Designing a minibinder against a RelE/ParE family toxin

The starting design is a 76-residue helical minibinder that lays its fifth helix across a type II toxin-antitoxin system RelE/ParE family toxin from Bacteroidales. All structures and binding outcomes here are computational predictions, and none has been measured in an assay.

Target sequence: MREVLISSSVSNKIDDLKDYLIFELKLSEEAAMRRIDRISDFLTSLHVSVDYPLCRFRKWRLLGYRCAVFEKRWVFAYELFEDGIIVKDMFHVSLLVE

Starting binder sequence: MTEEDLKELGGSPAFKELMEQAPDLTPRQFQELAKKLFANSSEAIRKLVNAPKTDEGPEALVEFFKFLAHVVKKNQ

Backbone model:
């Protein structure tokens, strides 16, 4: 059994994304939940796959975080522990500036 | 880019003007207008609108700005 721990910051941002999908993009609640479910599946898959590289962004690279990109749009900064992952941050790819 | 930078961006008159025009613009046109409207903004904001992007760069910028507009409106 793999374990995914999500910080409150990430949980809040996922909630913001769900609201955006429903109220601004006009998706049905079911369609928005399917997108959120895909995010959940993506995050749980990180434990069993070859890890993503350390984040290019200096702040997270120095902390040892890895950056995983969901659907070319959303980046999740995470770290590994023995029985799973801890997702520390979530941000849009537009914020990847050097 | 800090939370304060994002609040400055989302609350600016330039952002409001850009998002009012957004429905009439292609993603490339959107990015070009953003570059013009934010030319005198902070370095963080200029880097955001000018940053090299993937093949979907302009589309990603539009998506992010729409998301930011939603978050700003929600918090008012």
């Amino acid at each position: 059994m793999r374990e995914v721990l999500i910080s409150s910051s990430v949980s809040n941002k996922i909630d913001d994304l769900k609201d955006y999908l429903i109220f601004e993009l006009k998706l049905s609640e079911e369609a928005a939940m399917r997108r959120i479910d895909r995010i959940s599946d993506f995050l749980t898959s990180l434990h069993v796959s070859v890890d993503y590289p350390l984040c290019r962004f200096r702040k997270w690279r120095l902390l040892g975080y890895r950056c995983a990109v969901f659907e070319k749009r959303w980046v999740f900064a995470y770290e590994l522990f023995e029985d799973g992952i801890i997702v520390k941050d979530m941000f849009h790819v537009s914020l990847l500036v050097e | 880019m800090t939370e304060e930078d994002l609040k400055e961006l989302g609350g600016s008159p330039a952002f409001k003007e850009l998002m009012e025009q957004a429905p009439d613009l292609t993603p490339r046109q959107f990015q070009e207008l953003a570059k013009k409207l934010f030319a005198n903004s902070s370095e963080a904001i200029r880097k955001l609108v000018n940053a090299p992007k993937t093949d979907e760069g302009p589309e990603a910028l539009v998506e992010f700005f729409k998301f930011l507009a939603h978050v700003v409106k929600k918090n008012q």

Early in helix 5, the binder's Glu56, Ala60 and Glu63 gather around Arg73 on a target strand, while its Phe64 rests against the target's His92, Ser94 and Leu95. Farther along, binder residues Lys66, Phe67, His70, Val71, Lys73 and Lys74 face the target helix running through Asp16 to Glu24. From helix 4, Leu48 and Ala51 reach the target's Ser94 and Val97. This is the first working design, and each mutant is built on, and compared with, the best one so far.

1. The first mutant is L48F+E63D+K74I. Leu48 touches the target's Ser94, Glu63 engages its Arg73 and His92, and Lys74 forms salt bridges with its Asp16 and Asp19. Evaluated for predicted binding, the combination is strongly unfavorable. No reliable pose emerges. Shortening an acid and removing a positive charge could weaken both polar patches, but the replacements cannot be judged separately.

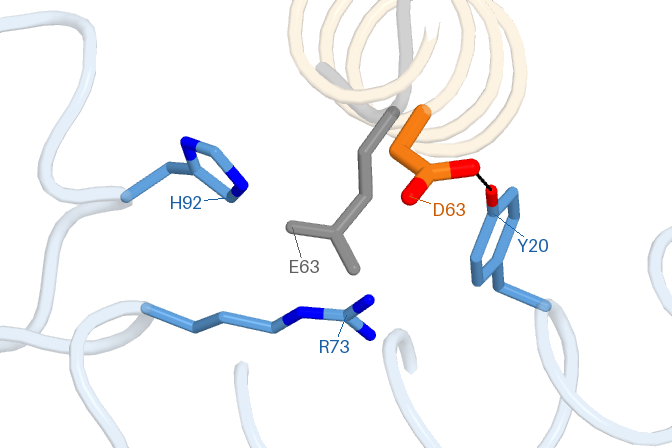
E63D near target Tyr20, Arg73 and His92, with the old side chain gray, the new one orange and target residues blue. Each close-up shows one of several predicted models, with close polar atoms joined by dashes; the discussion ignores those that don't recur across predictions.

2. In E56D+F67I+H70F, the original Glu56 pairs with target Arg73, Phe67 contacts target Asp16, Leu17, Tyr20 and Trp74, and His70 lies against target Asp19, Tyr20 and Glu24, hydrogen bonding to the Tyr20 backbone. Together the replacements improve predicted affinity, and this becomes the working design. Asp56 keeps the salt bridge, Ile67 retains just Tyr20 and Trp74, and Phe70 gives up the hydrogen bond but reaches target Phe23. Broader aromatic packing may help, although no replacement is isolated.

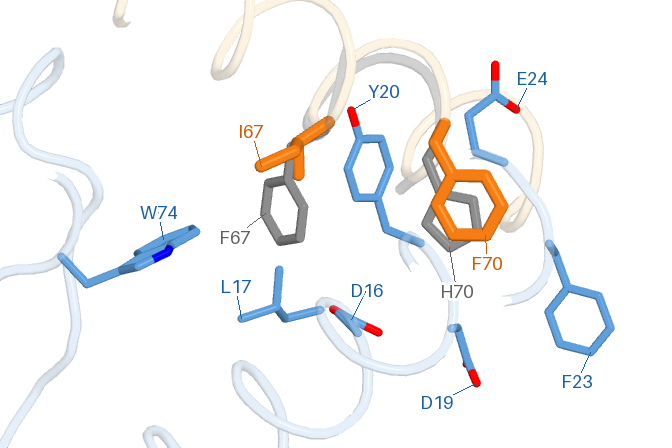
H70F and F67I with target residues including Tyr20, Phe23 and Trp74.

3. G11E changes a helix 1 glycine that has no lasting contact with the target. This mutant's modelled binding is stronger than the working design's, so Glu11 is carried forward. It makes no steady contact either, leaving the gain unexplained by the interface. Glutamate suits a helix better than glycine and may steady the fold.

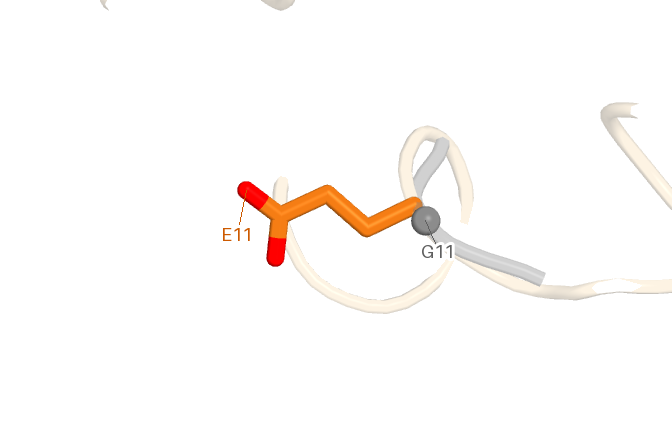
G11E, with no target residue close enough to draw.

4. E63Y replaces the glutamate that pairs with target Arg73 and hydrogen bonds to target His92. The predicted effect on binding is unfavorable. Tyr63 lies against Arg73, Trp74 and His92 without those polar bonds, and the binder shifts. Its Phe64 gains target Phe91, but its Asp56 loses Arg73, and its Leu6 and Lys47 leave target Leu95 and Val97. Ring packing seems a poor substitute for the carboxylate.

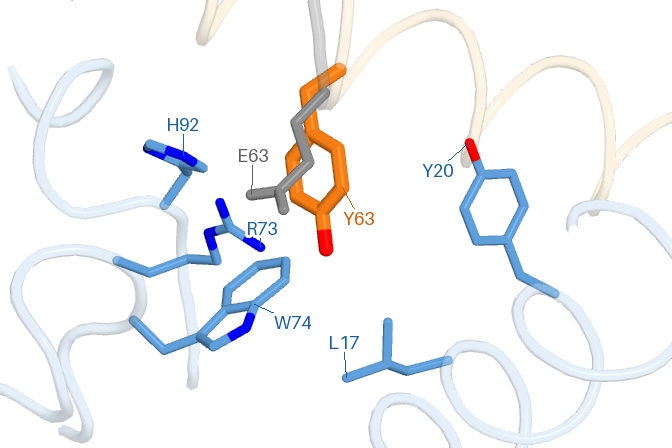
E63Y with target Arg73, Trp74 and His92 among the residues drawn.

5. P58I alters a proline early in helix 5 that does not steadily touch the target. Introduced into the binder, it improves computed affinity and joins the working design. Ile58 also stays off the interface, while binder Glu63 packs less against target Arg73 but keeps its salt bridge. The contacts do not explain the gain; a subtle adjustment of the helix is possible.

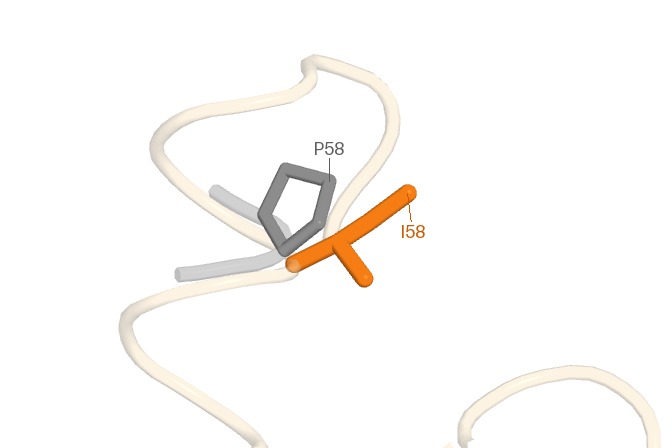
P58I, with no target residue within drawing range.

6. L61F enlarges a leucine whose link to target Ser94 is a backbone hydrogen bond. Predicted binding is on par with the working design, which keeps Leu61. Phe61 only grazes Ser94, so the ring apparently finds little to grip.

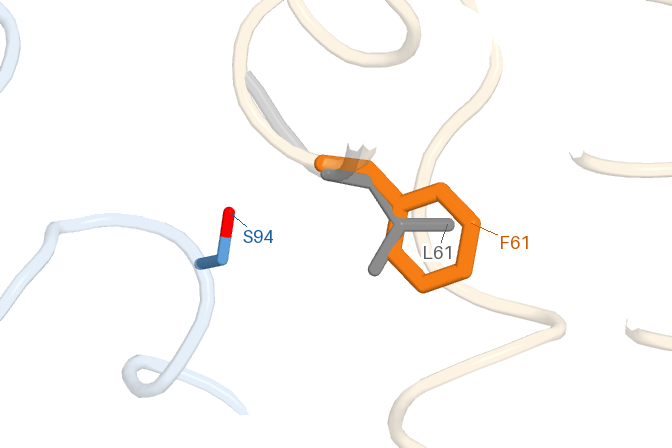
L61F beside target Ser94.

7. K47A+I67F+F70N changes Lys47, which touches target Val97, along with Ile67 and Phe70, which flank target Tyr20. The computed verdict on binding is strongly unfavorable, and no dependable pose is found. Phe67 was accommodated in the starting design, so suspicion falls more on the smaller, polar Asn70 or the trimmed Ala47, though neither is tested alone.

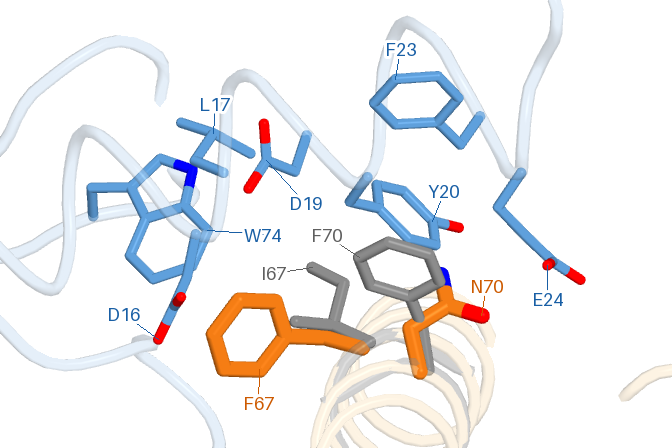
F70N and I67F laid onto the earlier design's pose, near target Tyr20, Phe23 and Trp74.

8. Next is L61A+I67M+K74R. Leu61 bonds through its backbone to target Ser94, Ile67 contacts target Tyr20 and Trp74, and Lys74 pairs with target Asp16 and Asp19. Predicted affinity is severely compromised. Yet Met67 keeps its partners and adds His92, and Arg74 preserves the salt bridges. Ala61 only brushes Ser94, and binder Val71 leaves target Asp16. These modest changes hardly explain the drop; losing Leu61's bulk might loosen the binder's own packing.

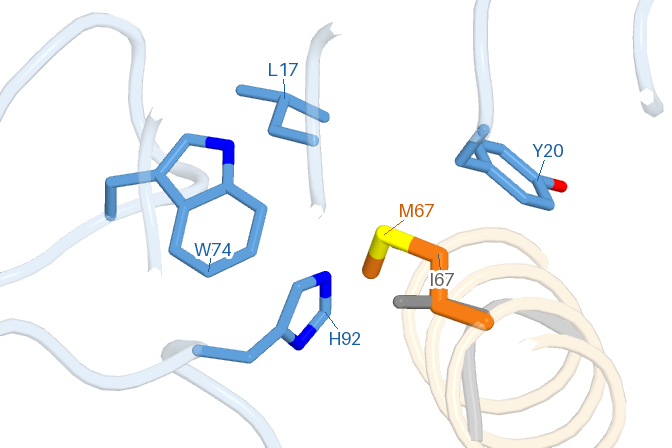
I67M with target Leu17, Tyr20, Trp74 and His92.

9. K47L replaces the helix 4 lysine resting on target Val97. This mutant's expected binding is about level with the working design, and it is not retained. Leu47 keeps that contact while binder Ala51 loses it. The lysine's hydrocarbon stem probably matters more here than its charge.

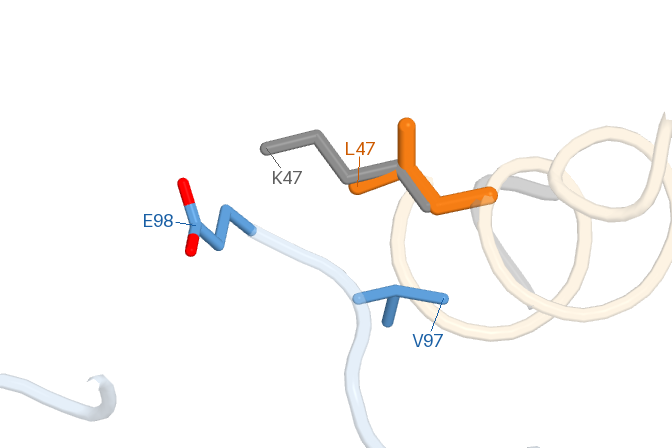
K47L near target Val97 and Glu98.

10. E63K reverses the charge of the residue bonded to target Arg73 and His92. The prediction for binding is strongly unfavorable. The complex has no trustworthy pose, plausibly because lysine removes the salt bridge and brings a positive charge toward the arginine.

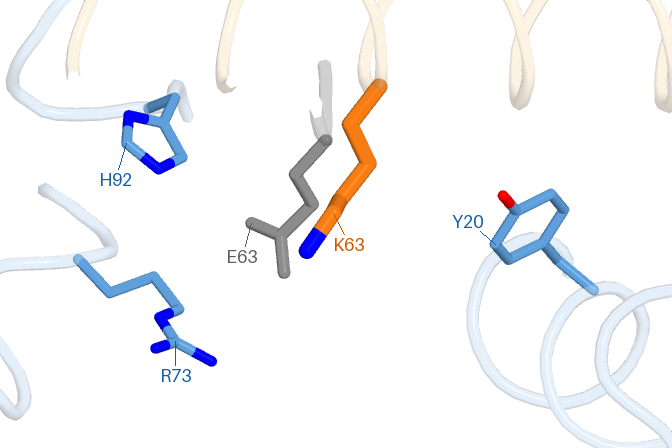
E63K with target Tyr20, Arg73 and His92.

11. F64H+I67L+F70Y changes the hydrophobic face of helix 5. Phe64 covers target His92, Ser94 and Leu95, Ile67 meets target Tyr20 and Trp74, and Phe70 spans target Asp19, Tyr20, Phe23 and Glu24. With these replacements, modelled affinity falls sharply, and the binder cannot be placed with confidence. More polar rings at 64 and 70 may be costly to bury, but the reshaped side chain at 67 could also contribute.

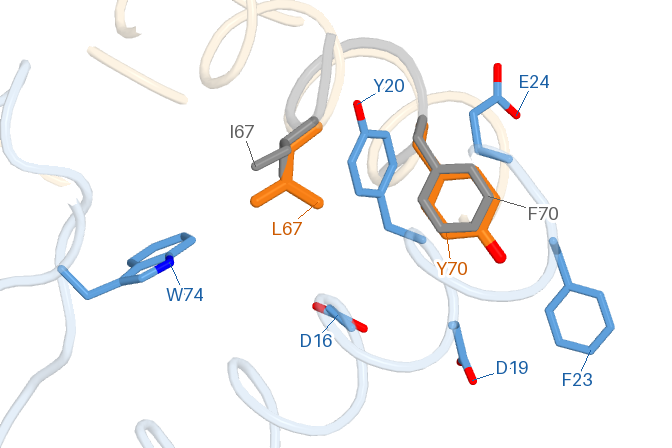
F70Y and I67L with target residues including Tyr20, Phe23 and Trp74.

12. L48F+D56S+K74G alters Leu48, next to target Ser94, together with Asp56, paired with target Arg73, and Lys74, paired with target Asp16 and Asp19. Predicted binding is far weaker than the working design's, with no convincing pose. Serine and glycine cannot form those salt bridges. However, both this mutant and the first carry Phe48 and lack Lys74, so crowding and charge loss remain entangled.

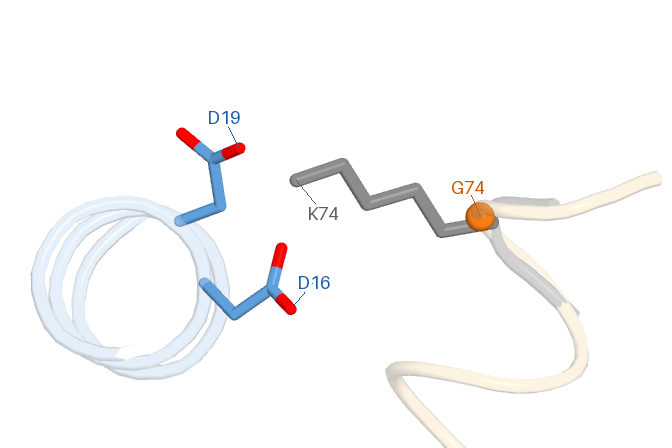
K74G laid onto the earlier design's pose, beside target Asp16 and Asp19.

13. F64L removes the ring lying against target His92, Ser94 and Leu95. For predicted binding the call is neutral, and Phe64 stays. Leu64 keeps the same partners, and a salt bridge appears between binder Glu3 and target Lys13. The site seems to accept hydrophobic bulk without requiring an aromatic ring.

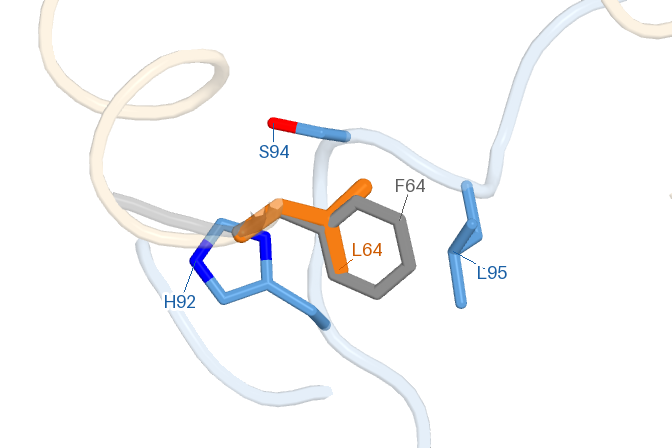
F64L with target His92, Ser94 and Leu95.

14. A60M lengthens an alanine that touches target Arg73 and hydrogen bonds through its backbone to target Ser94. Computed affinity is conserved, and the working design is unchanged. Met60 keeps these contacts and adds target His92 and Val93. Binder Glu63 regains packing against Arg73, but binder Asp56 loses its salt bridge there, so gains and losses may cancel.

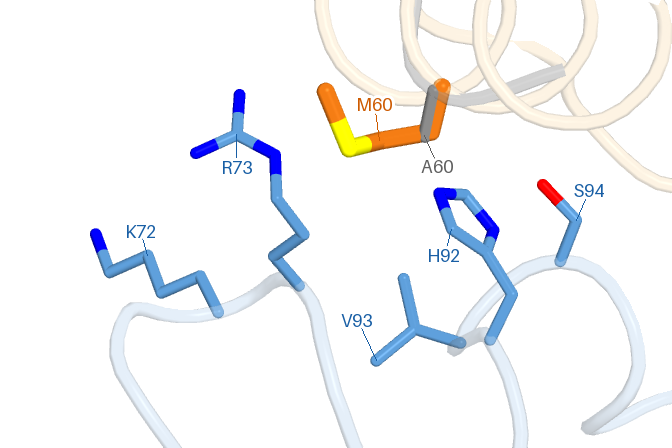
A60M with target residues including Arg73, His92, Val93 and Ser94.

15. V71I adds a carbon to the valine beside target Asp16. This mutant is predicted to bind about as well as the working design and is set aside. Ile71 still touches only Asp16, whose charged side chain presumably offers little reward for extra hydrocarbon.

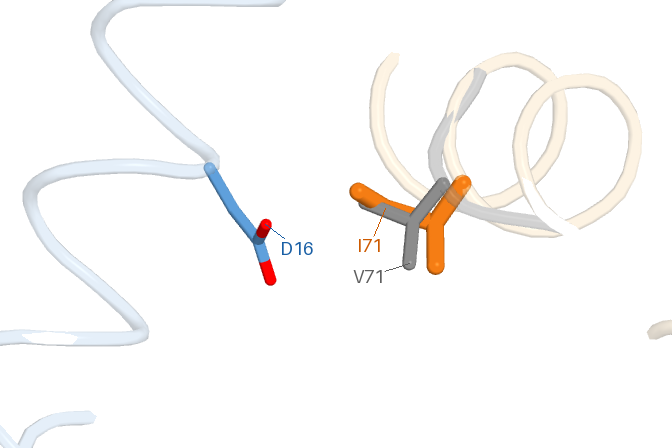
V71I beside target Asp16.

16. A60E puts an acid in place of the alanine next to target Arg73 and Ser94. Its modelled effect on binding is unfavorable. Glu60 does form a salt bridge with Arg73 and a hydrogen bond with target His92, and binder Glu3 pairs with target Lys13 while approaching the like-charged target Asp89. But binder Asp56 loses Arg73, Glu63 loses its bond to His92, and Phe64 leaves Ser94. The new acid appears to compete for partners already served.

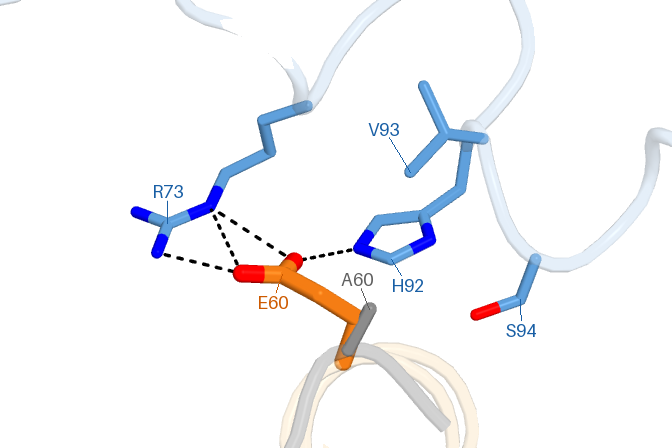
A60E with target Arg73, His92, Val93 and Ser94.

17. E63Y returns, now with Ile58 present, again replacing the glutamate bonded to target Arg73 and His92. Predicted affinity is severely compromised, and this time no reliable pose forms. As before, the likely cause is a bulky, neutral ring standing in for the carboxylate.

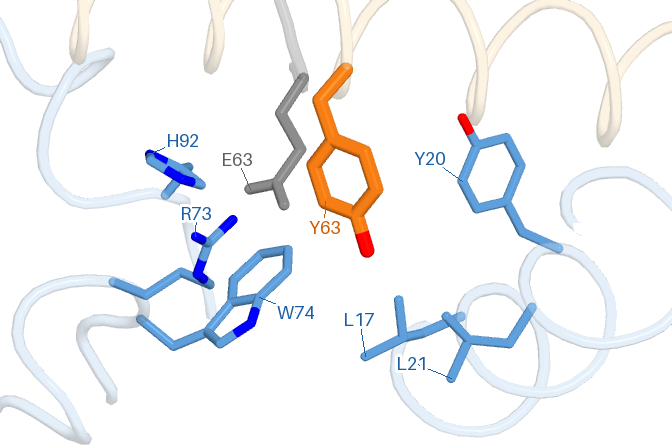
E63Y with target residues including Tyr20, Arg73, Trp74 and His92.

18. E63R places arginine where glutamate engages target Arg73 and His92. The mutant's computed binding is far weaker than the working design's. Arg63 merely grazes target Tyr20, and the binder moves. Its Asp56 and Ala60 leave Arg73, with Ala60 meeting His92 instead; its Leu48 trades target Ser94 for Phe91, and its Pro52 reaches target Leu95. Loss of the acid, compounded by charge repulsion, probably drives the shift.

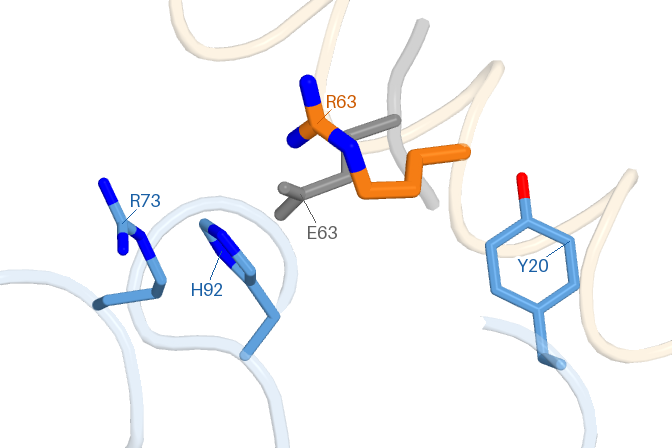
E63R with target Tyr20, Arg73 and His92.

The best design overall comes from mutant 5 and carries G11E+E56D+P58I+F67I+H70F. Its predicted binding is far better than that of the start, and its interface is modelled with confidence.

Final binder sequence: MTEEDLKELGESPAFKELMEQAPDLTPRQFQELAKKLFANSSEAIRKLVNAPKTDDGIEALVEFFKILAFVVKKNQ

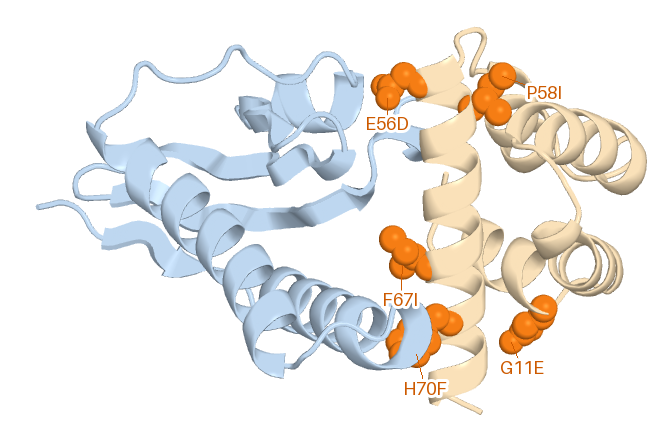
The final complex, with the target pale blue, the binder pale orange and side chains that differ from the start as orange spheres.

For this target, the predictions most clearly favor glutamate at binder position 63, engaging the target's Arg73 and His92, with Asp56 in support. Tyrosine and positive side chains at 63 are to be avoided, as is a competing acid at 60, where alanine or methionine serves.

They also favor a hydrophobic face on helix 5: phenylalanine or leucine at 64 against target His92, Ser94 and Leu95, and Ile67 with Phe70 around target Tyr20, Phe23 and Trp74. Lys74 complements the target's Asp16 and Asp19, and Leu48 fits beside its Ser94. Keeping these is prudent, although the evidence for 48, 67, 70 and 74 comes only from combined replacements. The hydrophobic substitutions tried singly at 47, 61 and 71 bring no predicted gain. Away from the interface, the predictions favor Glu11 and Ile58, possibly for their effect on the binder's own helices.